Substitutions in a nanobody designed against a VapC family toxin

The target is a VapC family toxin from a type II toxin-antitoxin system of Phascolarctobacterium, possibly a single domain of it: MKLLLDTHILLWAITNDQELTETTKELILCADNDIYFSIISVWEVQLKHLAHPKALPIDGEQFASYCKDSGFKCLPLNCKPIFLLKKLRRKQESAPHKDPFDRLLICQALDENMLFITHDHLLNDYDVANVVSV

The starting binder is a nanobody of 122 residues: QVQLVESGGGSAQPGGSLRLSCAVSGSRLPIYAMGWFRQAPGKQRELVARIKGIDGTTNYADSVKGRFTISRDNGWNTVYLQSNSLKPEDSAVYYCNVAESHLVRGVTSDYWGQGTQVTVSS

Folding the sequences together gives this model.
Amino acid sequence: MKLLLDTHILLWAITNDQELTETTKELILCADNDIYFSIISVWEVQLKHLAHPKALPIDGEQFASYCKDSGFKCLPLNCKPIFLLKKLRRKQESAPHKDPFDRLLICQALDENMLFITHDHLLNDYDVANVVSV
Amino acid sequence: QVQLVESGGGSAQPGGSLRLSCAVSGSRLPIYAMGWFRQAPGKQRELVARIKGIDGTTNYADSVKGRFTISRDNGWNTVYLQSNSLKPEDSAVYYCNVAESHLVRGVTSDYWGQGTQVTVSS
Repeated sequence: MKLLLDTHILLWAITNDQELTETTKELILCADNDIYFSIISVWEVQLKHLAHPKALPIDGEQFASYCKDSGFKCLPLNCKPIFLLKKLRRKQESAPHKDPFDRLLICQALDENMLFITHDHLLNDYDVANVVSV
Repeated sequence: QVQLVESGGGSAQPGGSLRLSCAVSGSRLPIYAMGWFRQAPGKQRELVARIKGIDGTTNYADSVKGRFTISRDNGWNTVYLQSNSLKPEDSAVYYCNVAESHLVRGVTSDYWGQGTQVTVSS
């Protein structure tokens, strides 16, 4: 299966962080799964590093390098996922979710026929079938 | 090879302060955590303070909370321990530790410095 990981899961995977659930580890280590990281996640890491280098001491270049060393495939960004943002809707009125990185990652996974694996259970509120919270 | 060089140890009076430094070189994997451990004669090595490499989360032994502060530089090159309000029971050899861990590569490695003595007069 083709899996796009959210940025936090990618950060936890490259450091084998204790926040990784056993389910998530099994998904990443399964030989039948192709693991992807998005340019969007590289951008998110770079911005967070530049804003708060003590809180996130790796930059986007190091992050991308560590992901590639893990055998994760880089997913470039084109315009199609950006256009899909206008169709992305929540199932019901719920607390606003405004993280532009998460919304664009969901759309990119939709465009590429991937499951989006996320640590954030609030993302299940989107009216899409490809979000898997772990 | 990952190499760790501690400095800043020495003697202090009760209530005094010392600042320990650890210079880190040769790391090629993501650093999961950096920290300080200590070992007094006849005792097991114990955690003093740890800082996670990704998010800067800190963890302290109960015996040093409020007195010791761990920090690092932005480049993962140096970790510090500011040790205030020192007590005779803080006397020990202090060891710098760096942990590298990588899920897919299956690597978990701890690296240790040679240690620096801290002695607080009784």

The site on the target combines helices and loops. Helical residues L11, W12, A13, I14 and T15 lead into a polar, acidic loop made of N16, D17, Q18, E19 and L20, which is followed by helical K25, I28 and L29. Another loop, after helical H49, presents P53, K54, A55, L56, P57 and I58 and is largely nonpolar. Helical Y66, D69 and S70 and loop residue F72 complete the surface.

Every structure and every effect on binding described here comes from computational prediction, and none has been measured. Residues are numbered sequentially along each chain, without an antibody numbering scheme. Each step is made on the best design so far, which at the outset is the starting nanobody, a design that cannot be placed on the target with any confidence.

Step 1 changes D to E at position 55, in the binder's CDR2, and is predicted to be tolerated, with binding about the same. Neither version has a reliable position on the target, so there are no contacts to compare. Glutamate keeps the negative charge and carries it one carbon further from the backbone, a modest chemical change that brings no evident benefit. The starting design is kept.

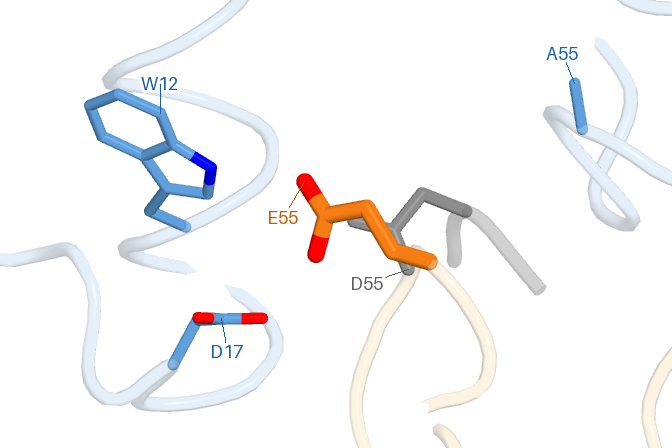
D to E at binder position 55, with the old side chain in gray, the new one in orange, and target residues W12, D17 and A55 in blue. Dashes in these pictures mark polar contacts in a single prediction; the text follows the consensus of the predictions, so the two can differ.

Step 2, I to R at position 54 in CDR2, is predicted to impair binding. The placement is uncertain before and after, so any explanation rests on chemistry alone. A compact, branched hydrocarbon gives way to a long, charged side chain that is costly to bury, which would be unfavorable if this position lies against nonpolar surface. The binder keeps I54.

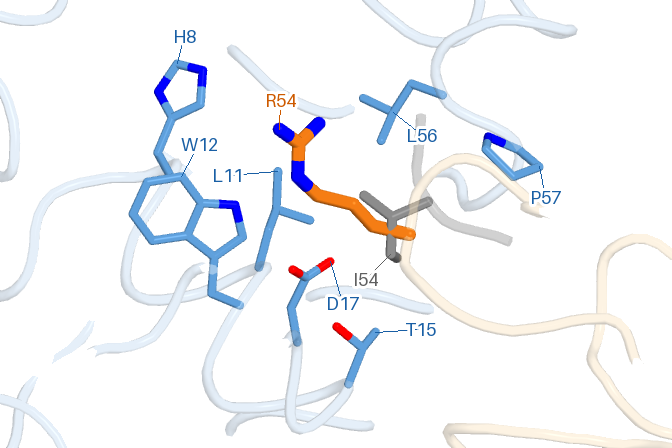
I to R at binder position 54, shown with target residues including L11, W12, T15 and D17.

Step 3 substitutes D to L at position 55, and the modelled interaction gets weaker. Leucine is roughly the shape of aspartate but has no charge and cannot hydrogen bond through its side chain. No trustworthy contacts account for the loss. Together with the tolerated glutamate, it may mean that this CDR2 position prefers a polar residue in the starting design. D55 stays.

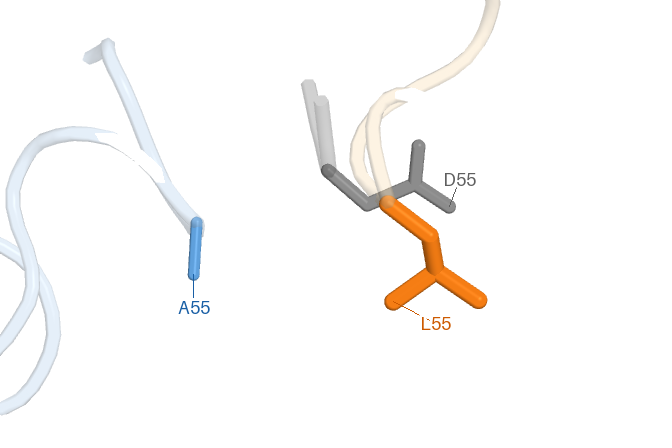
D to L at binder position 55, shown with target residue A55.

In step 4, G to S at position 53 in CDR2 is expected to hurt. Neither design settles into a dependable binding arrangement. Glycine can adopt backbone angles that are difficult for other residues, so even the small side chain of serine could disturb the turn of the loop, although that is only an inference. The substitution is dropped.

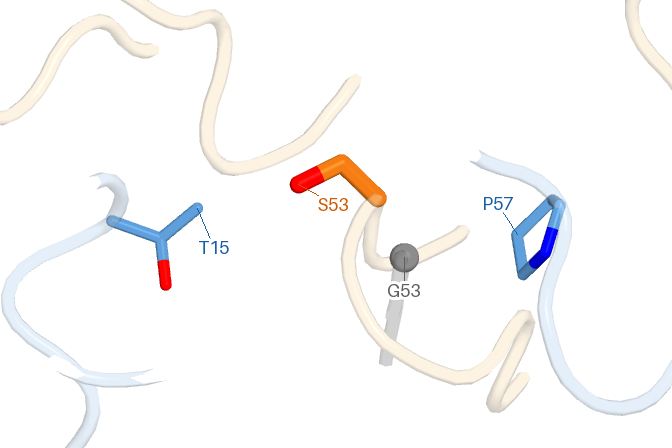
G to S at binder position 53, with target residues T15 and P57.

Step 5 changes H to Y at position 102, in CDR3, and the variant is predicted to bind more weakly. Tyrosine retains an aromatic ring and a hydrogen bonding group, but it is larger and holds that group further out. With the complex poorly defined in both cases, the result cannot be traced to a particular contact. H102 is retained.

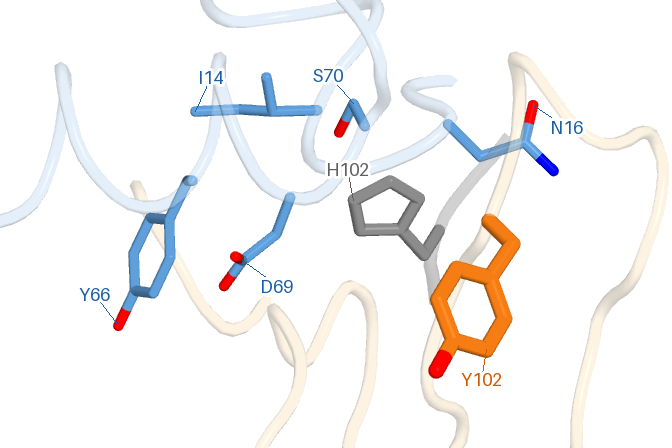
H to Y at binder position 102, with target residues I14, N16, Y66, D69 and S70.

Step 6, L to W at position 103 in CDR3, is predicted to be damaging. Both side chains are hydrophobic, but the broad, rigid ring system of tryptophan needs much more room than leucine. A poorer fit is one possible reason, though the docking is too uncertain to show it. The starting nanobody remains the best design so far.

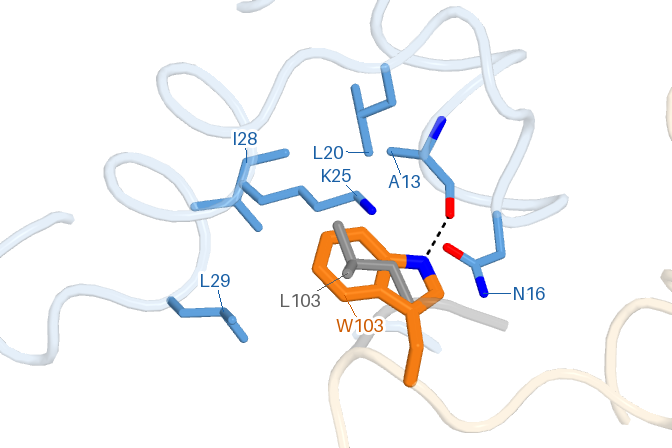
L to W at binder position 103, among target residues including N16, K25, I28 and L29.

Step 7 makes the substitution P to R at position 30, in CDR1, and is predicted to impair binding. Again there are no reliable contacts on either side of the comparison. Proline restrains the backbone and offers a small nonpolar ring, whereas arginine is flexible and charged, so a looser loop or poorer packing could be responsible. P30 stays.

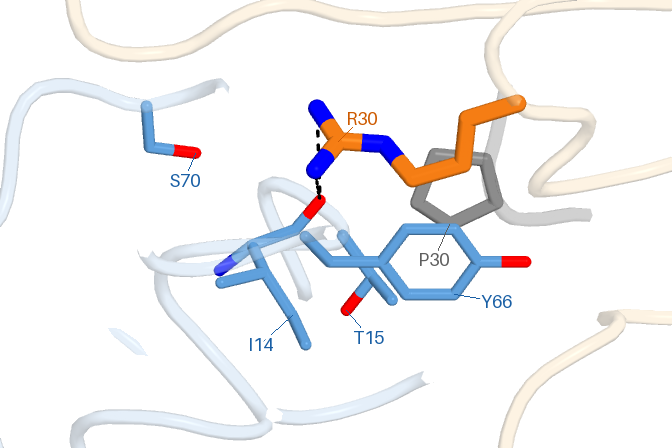
P to R at binder position 30, with target residues I14, T15, Y66 and S70.

With step 8, L to H at position 103, the modelled interaction gets weaker. The binder's location on the target is still in doubt. Histidine is more polar than leucine and, like tryptophan, has a flat ring. That both replacements lose ground suggests an aliphatic side chain of moderate size suits this CDR3 position, and leucine is kept.

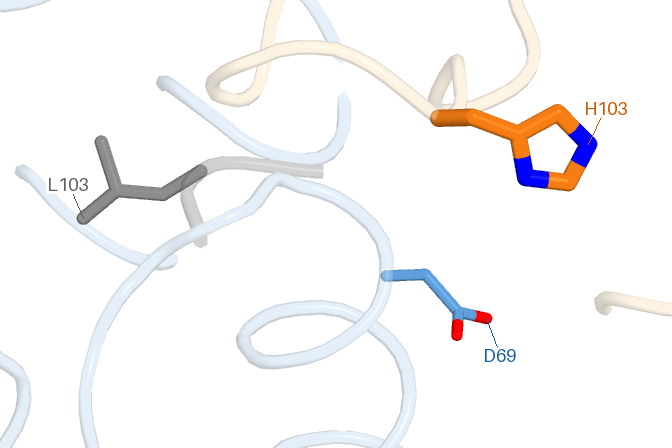
L to H at binder position 103, with the old binder laid onto the new pose and target residue D69 drawn.

Step 9 changes G to K at position 53 and is expected to hurt. No dependable interface is available to explain why. Lysine and serine differ greatly in length and charge, yet both are unfavorable here, so the simplest reading is that CDR2 benefits from the flexibility or small size of glycine. G53 is left in place.

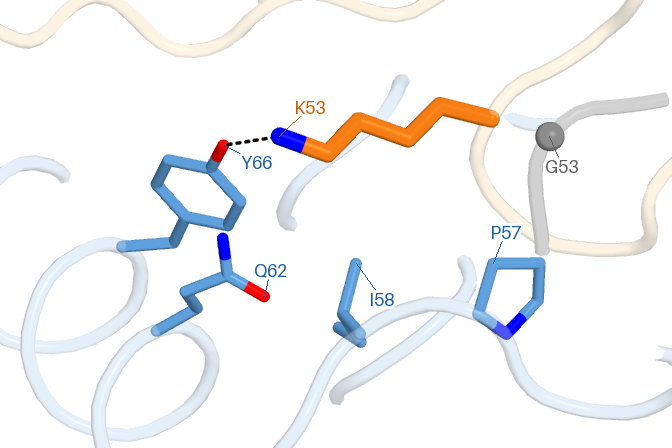
G to K at binder position 53, with target residues P57, I58, Q62 and Y66.

Step 10 changes G to M at position 56, in CDR2, and the variant is predicted to bind far more tightly. Where the glycine design has no settled placement, this one has a defined interface, with M56 resting against target K54 and A55. The flexible, nonpolar side chain of methionine is a good match for the methyl group of alanine and the hydrocarbon stem of lysine. It plausibly gives CDR2 a foothold on this target loop that glycine cannot provide. M56 is carried forward in the new best design so far.

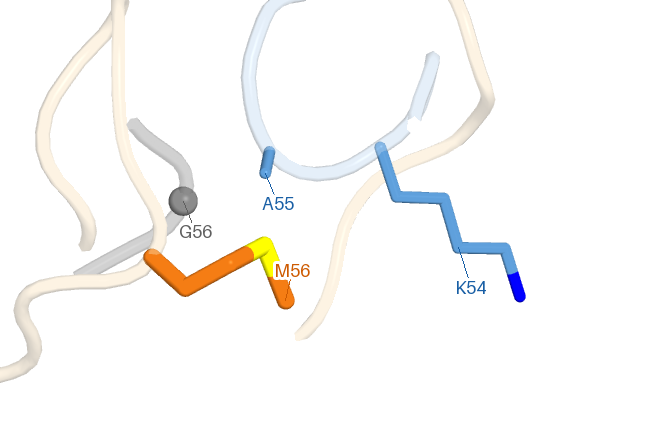
G to M at binder position 56, with target residues K54 and A55.

Step 11 makes D to E at position 55, now alongside M56, and is predicted to be very damaging. Before the substitution, binder D55 lies close to target D17, an unfavorable pairing of negative charges. After it, the binder can no longer be placed reliably. The longer side chain may worsen the repulsion or crowd the interface. The same substitution is tolerated in step 1, perhaps because that design has no defined interface to lose, which shows how much an outcome can depend on the rest of the sequence. D55 is kept.

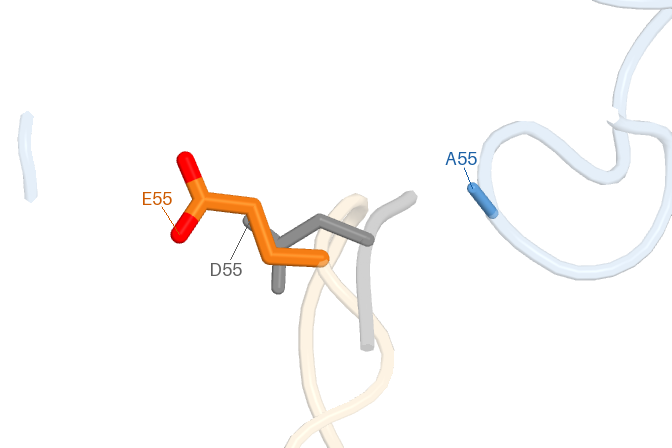
D to E at binder position 55, drawn beside target residue A55.

In step 12, K to F at position 52 in CDR2 is predicted to impair binding severely. Binder K52 forms a salt bridge with target D17, and with phenylalanine in its place the whole arrangement becomes uncertain. An uncharged aromatic ring cannot pair with a carboxylate as lysine does, so the likely cause is the loss of a charge that complements the acidic loop. The design with K52 and M56 remains the best so far.

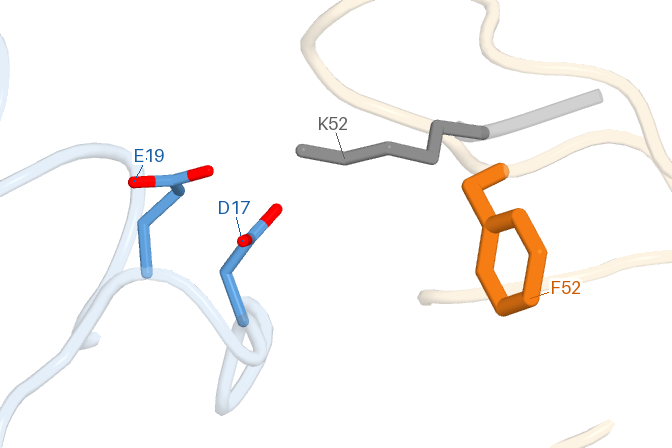
K to F at binder position 52, with target residues D17 and E19.

Step 13 substitutes Y to N at position 32, in CDR1, and the modelled interaction gets much stronger. Tyrosine only grazes target T15, N16, D17 and Q18, while asparagine hydrogen bonds to the backbone of T15 and N16. Elsewhere, binder K52 gains packing against target D17 and the framework residue W76 comes to lie against target T15, although binder H102 loses its hydrogen bond to target S70. A reasonable inference is that the short amide can engage the backbone at the end of the target helix and lets neighboring residues sit closer than the bulky ring does. N32 is carried forward together with M56.

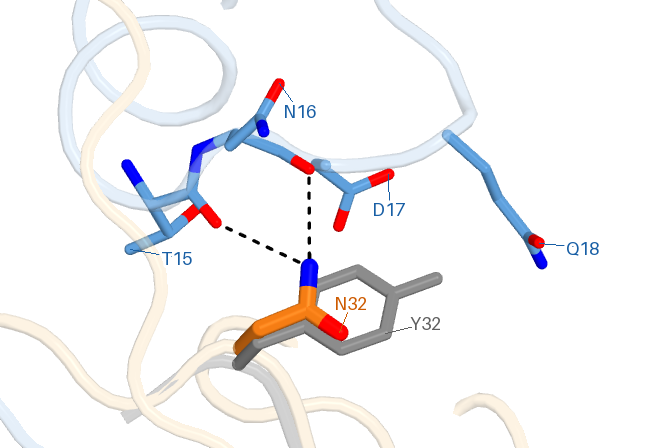
Y to N at binder position 32, with target residues T15, N16, D17 and Q18.

Step 14, I to M at position 31 in CDR1, is expected to hurt a great deal. Isoleucine makes only glancing contact with target T15, yet the methionine variant loses its defined position on the target. So faint a contact does not explain so large an effect. The branched side chain may help to shape CDR1 and hold P30 and N32 where they are needed. I31 stays.

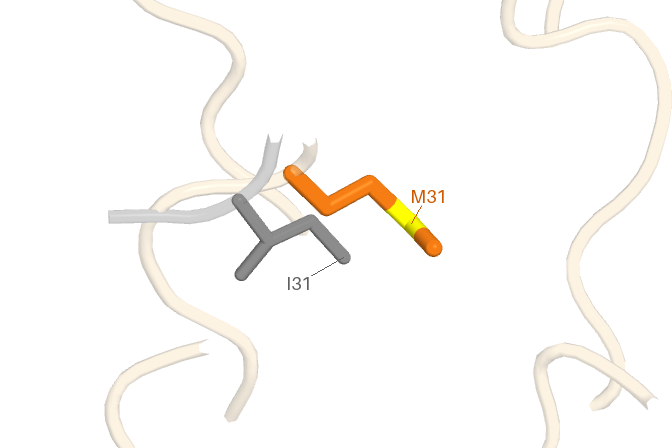
I to M at binder position 31, with no target residue near enough to be drawn.

Step 15 changes M to I at position 56 and is predicted to be tolerated, leaving binding essentially unchanged. Methionine lies against both K54 and A55 of the target, whereas the shorter isoleucine keeps only the contact with A55. This suggests that nonpolar packing at A55 matters more than reaching K54. With no clear gain, the best design so far keeps M56.

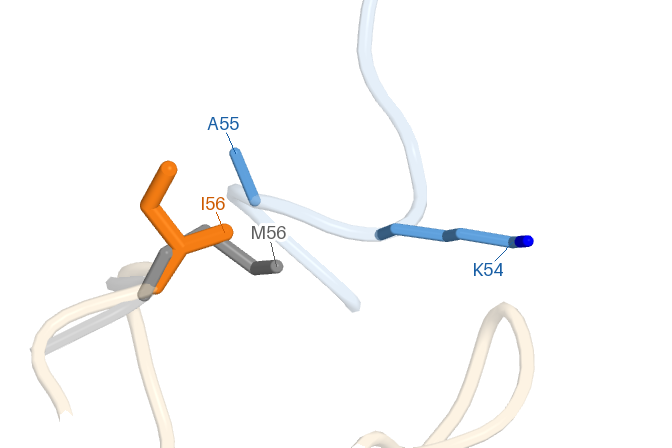
M to I at binder position 56, with target residues K54 and A55.

Step 16 makes N to L at position 32, and the variant is predicted to bind far more weakly. The hydrogen bonds to the backbone of target T15 and N16 disappear, and leucine sits against target D17 instead. Binder W76 also loses its packing with target T15 and I58. Binder D55 is no longer near the like charge of D17, but that relief does not make up the difference. Leucine is close to asparagine in size, so the benefit of N32 probably depends on its polar amide and not just on being smaller than tyrosine. N32 is retained.

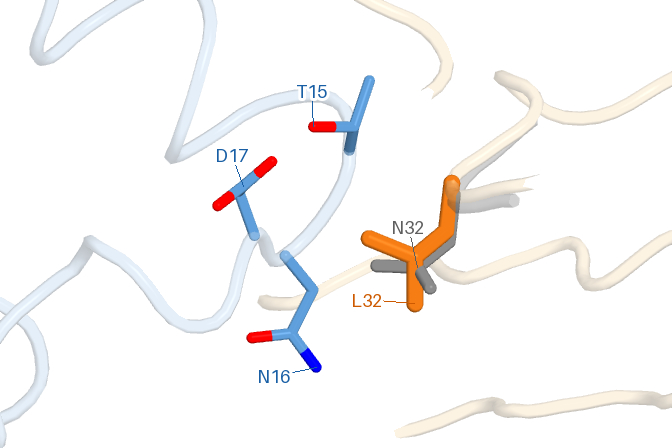
N to L at binder position 32, with target residues T15, N16 and D17.

In step 17, K to R at position 52 is predicted to be highly damaging. In the best design so far, lysine lies along target D17 and Q18 and forms salt bridges with D17 and E19. Arginine keeps only the packing against Q18, and binder W76 loses contact with target T15 and Y66. Positive charge alone thus appears insufficient. The longer side chain, with its broad guanidinium group, may not fit where the lysine amine does and may shift the binder as a result. K52 is kept.

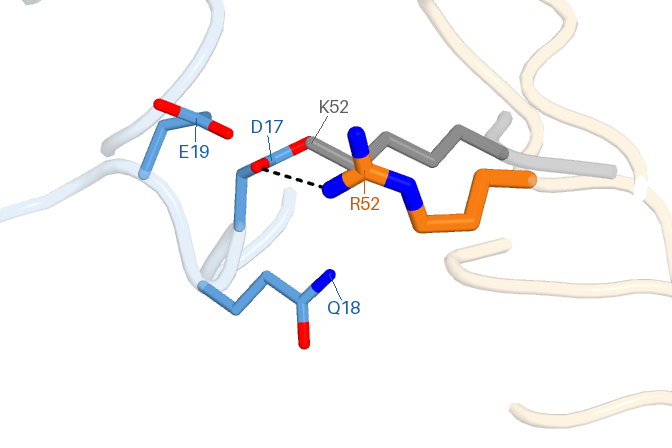
K to R at binder position 52, with target residues D17, Q18 and E19.

The best design overall carries G to M at position 56 and Y to N at position 32. It is predicted to bind far more tightly than the starting nanobody, and its interface is modelled with moderate confidence. Its sequence is: QVQLVESGGGSAQPGGSLRLSCAVSGSRLPINAMGWFRQAPGKQRELVARIKGIDMTTNYADSVKGRFTISRDNGWNTVYLQSNSLKPEDSAVYYCNVAESHLVRGVTSDYWGQGTQVTVSS

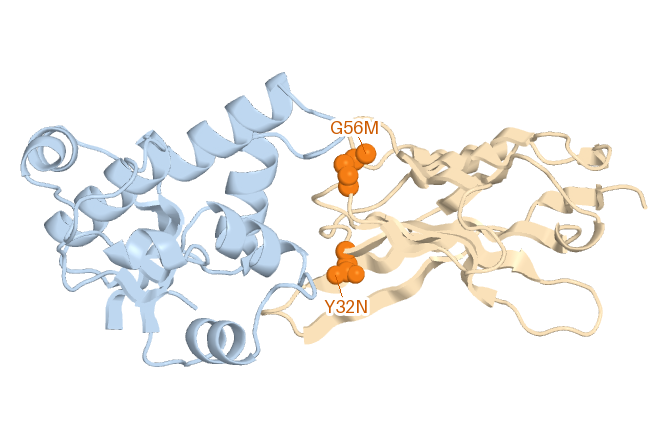
The whole final complex, with the target in pale blue, the binder in pale orange, and the side chains that differ from the start as orange spheres.

Against this target, the predictions favor precise polar contacts around the acidic loop and nonpolar packing on the surfaces beside it. Binder position 32 does best with asparagine, whose short amide reaches the backbone of target T15 and N16. Position 52 does best with lysine, paired with target D17 and E19. Position 56 calls for a hydrophobic side chain against target A55, with methionine and isoleucine serving about equally well.

The rest of the modelled interface comes from residues present at the start. Binder P30 lies against target I14, T15 and Y66, and binder I54 against target L11, W12 and T15. In CDR3, S101 hydrogen bonds to target N16, H102 rests on target S70, and L103 fits among target N16, K25, I28 and L29. The replacements tried at positions 30, 54, 102 and 103 are all predicted to hurt, though they were made in a design with no reliable placement and so are weaker evidence. The framework also contributes, through positions that were never varied: W76 contacts target T15, P57, I58 and Y66, N74 meets target P53, and R72 hydrogen bonds to the backbone of target K54 while lying against P57.

The predictions argue against tyrosine or leucine at binder position 32, phenylalanine or arginine at 52, and glycine at 56. They favor keeping G53 and I31, which may matter through loop shape, and keeping D55, since neither replacement tried improves on it despite the nearby charge of target D17. They also advise caution with substitutions that look conservative: once the interface is defined, K to R at position 52, D to E at position 55 and I to M at position 31 are each predicted to weaken binding greatly.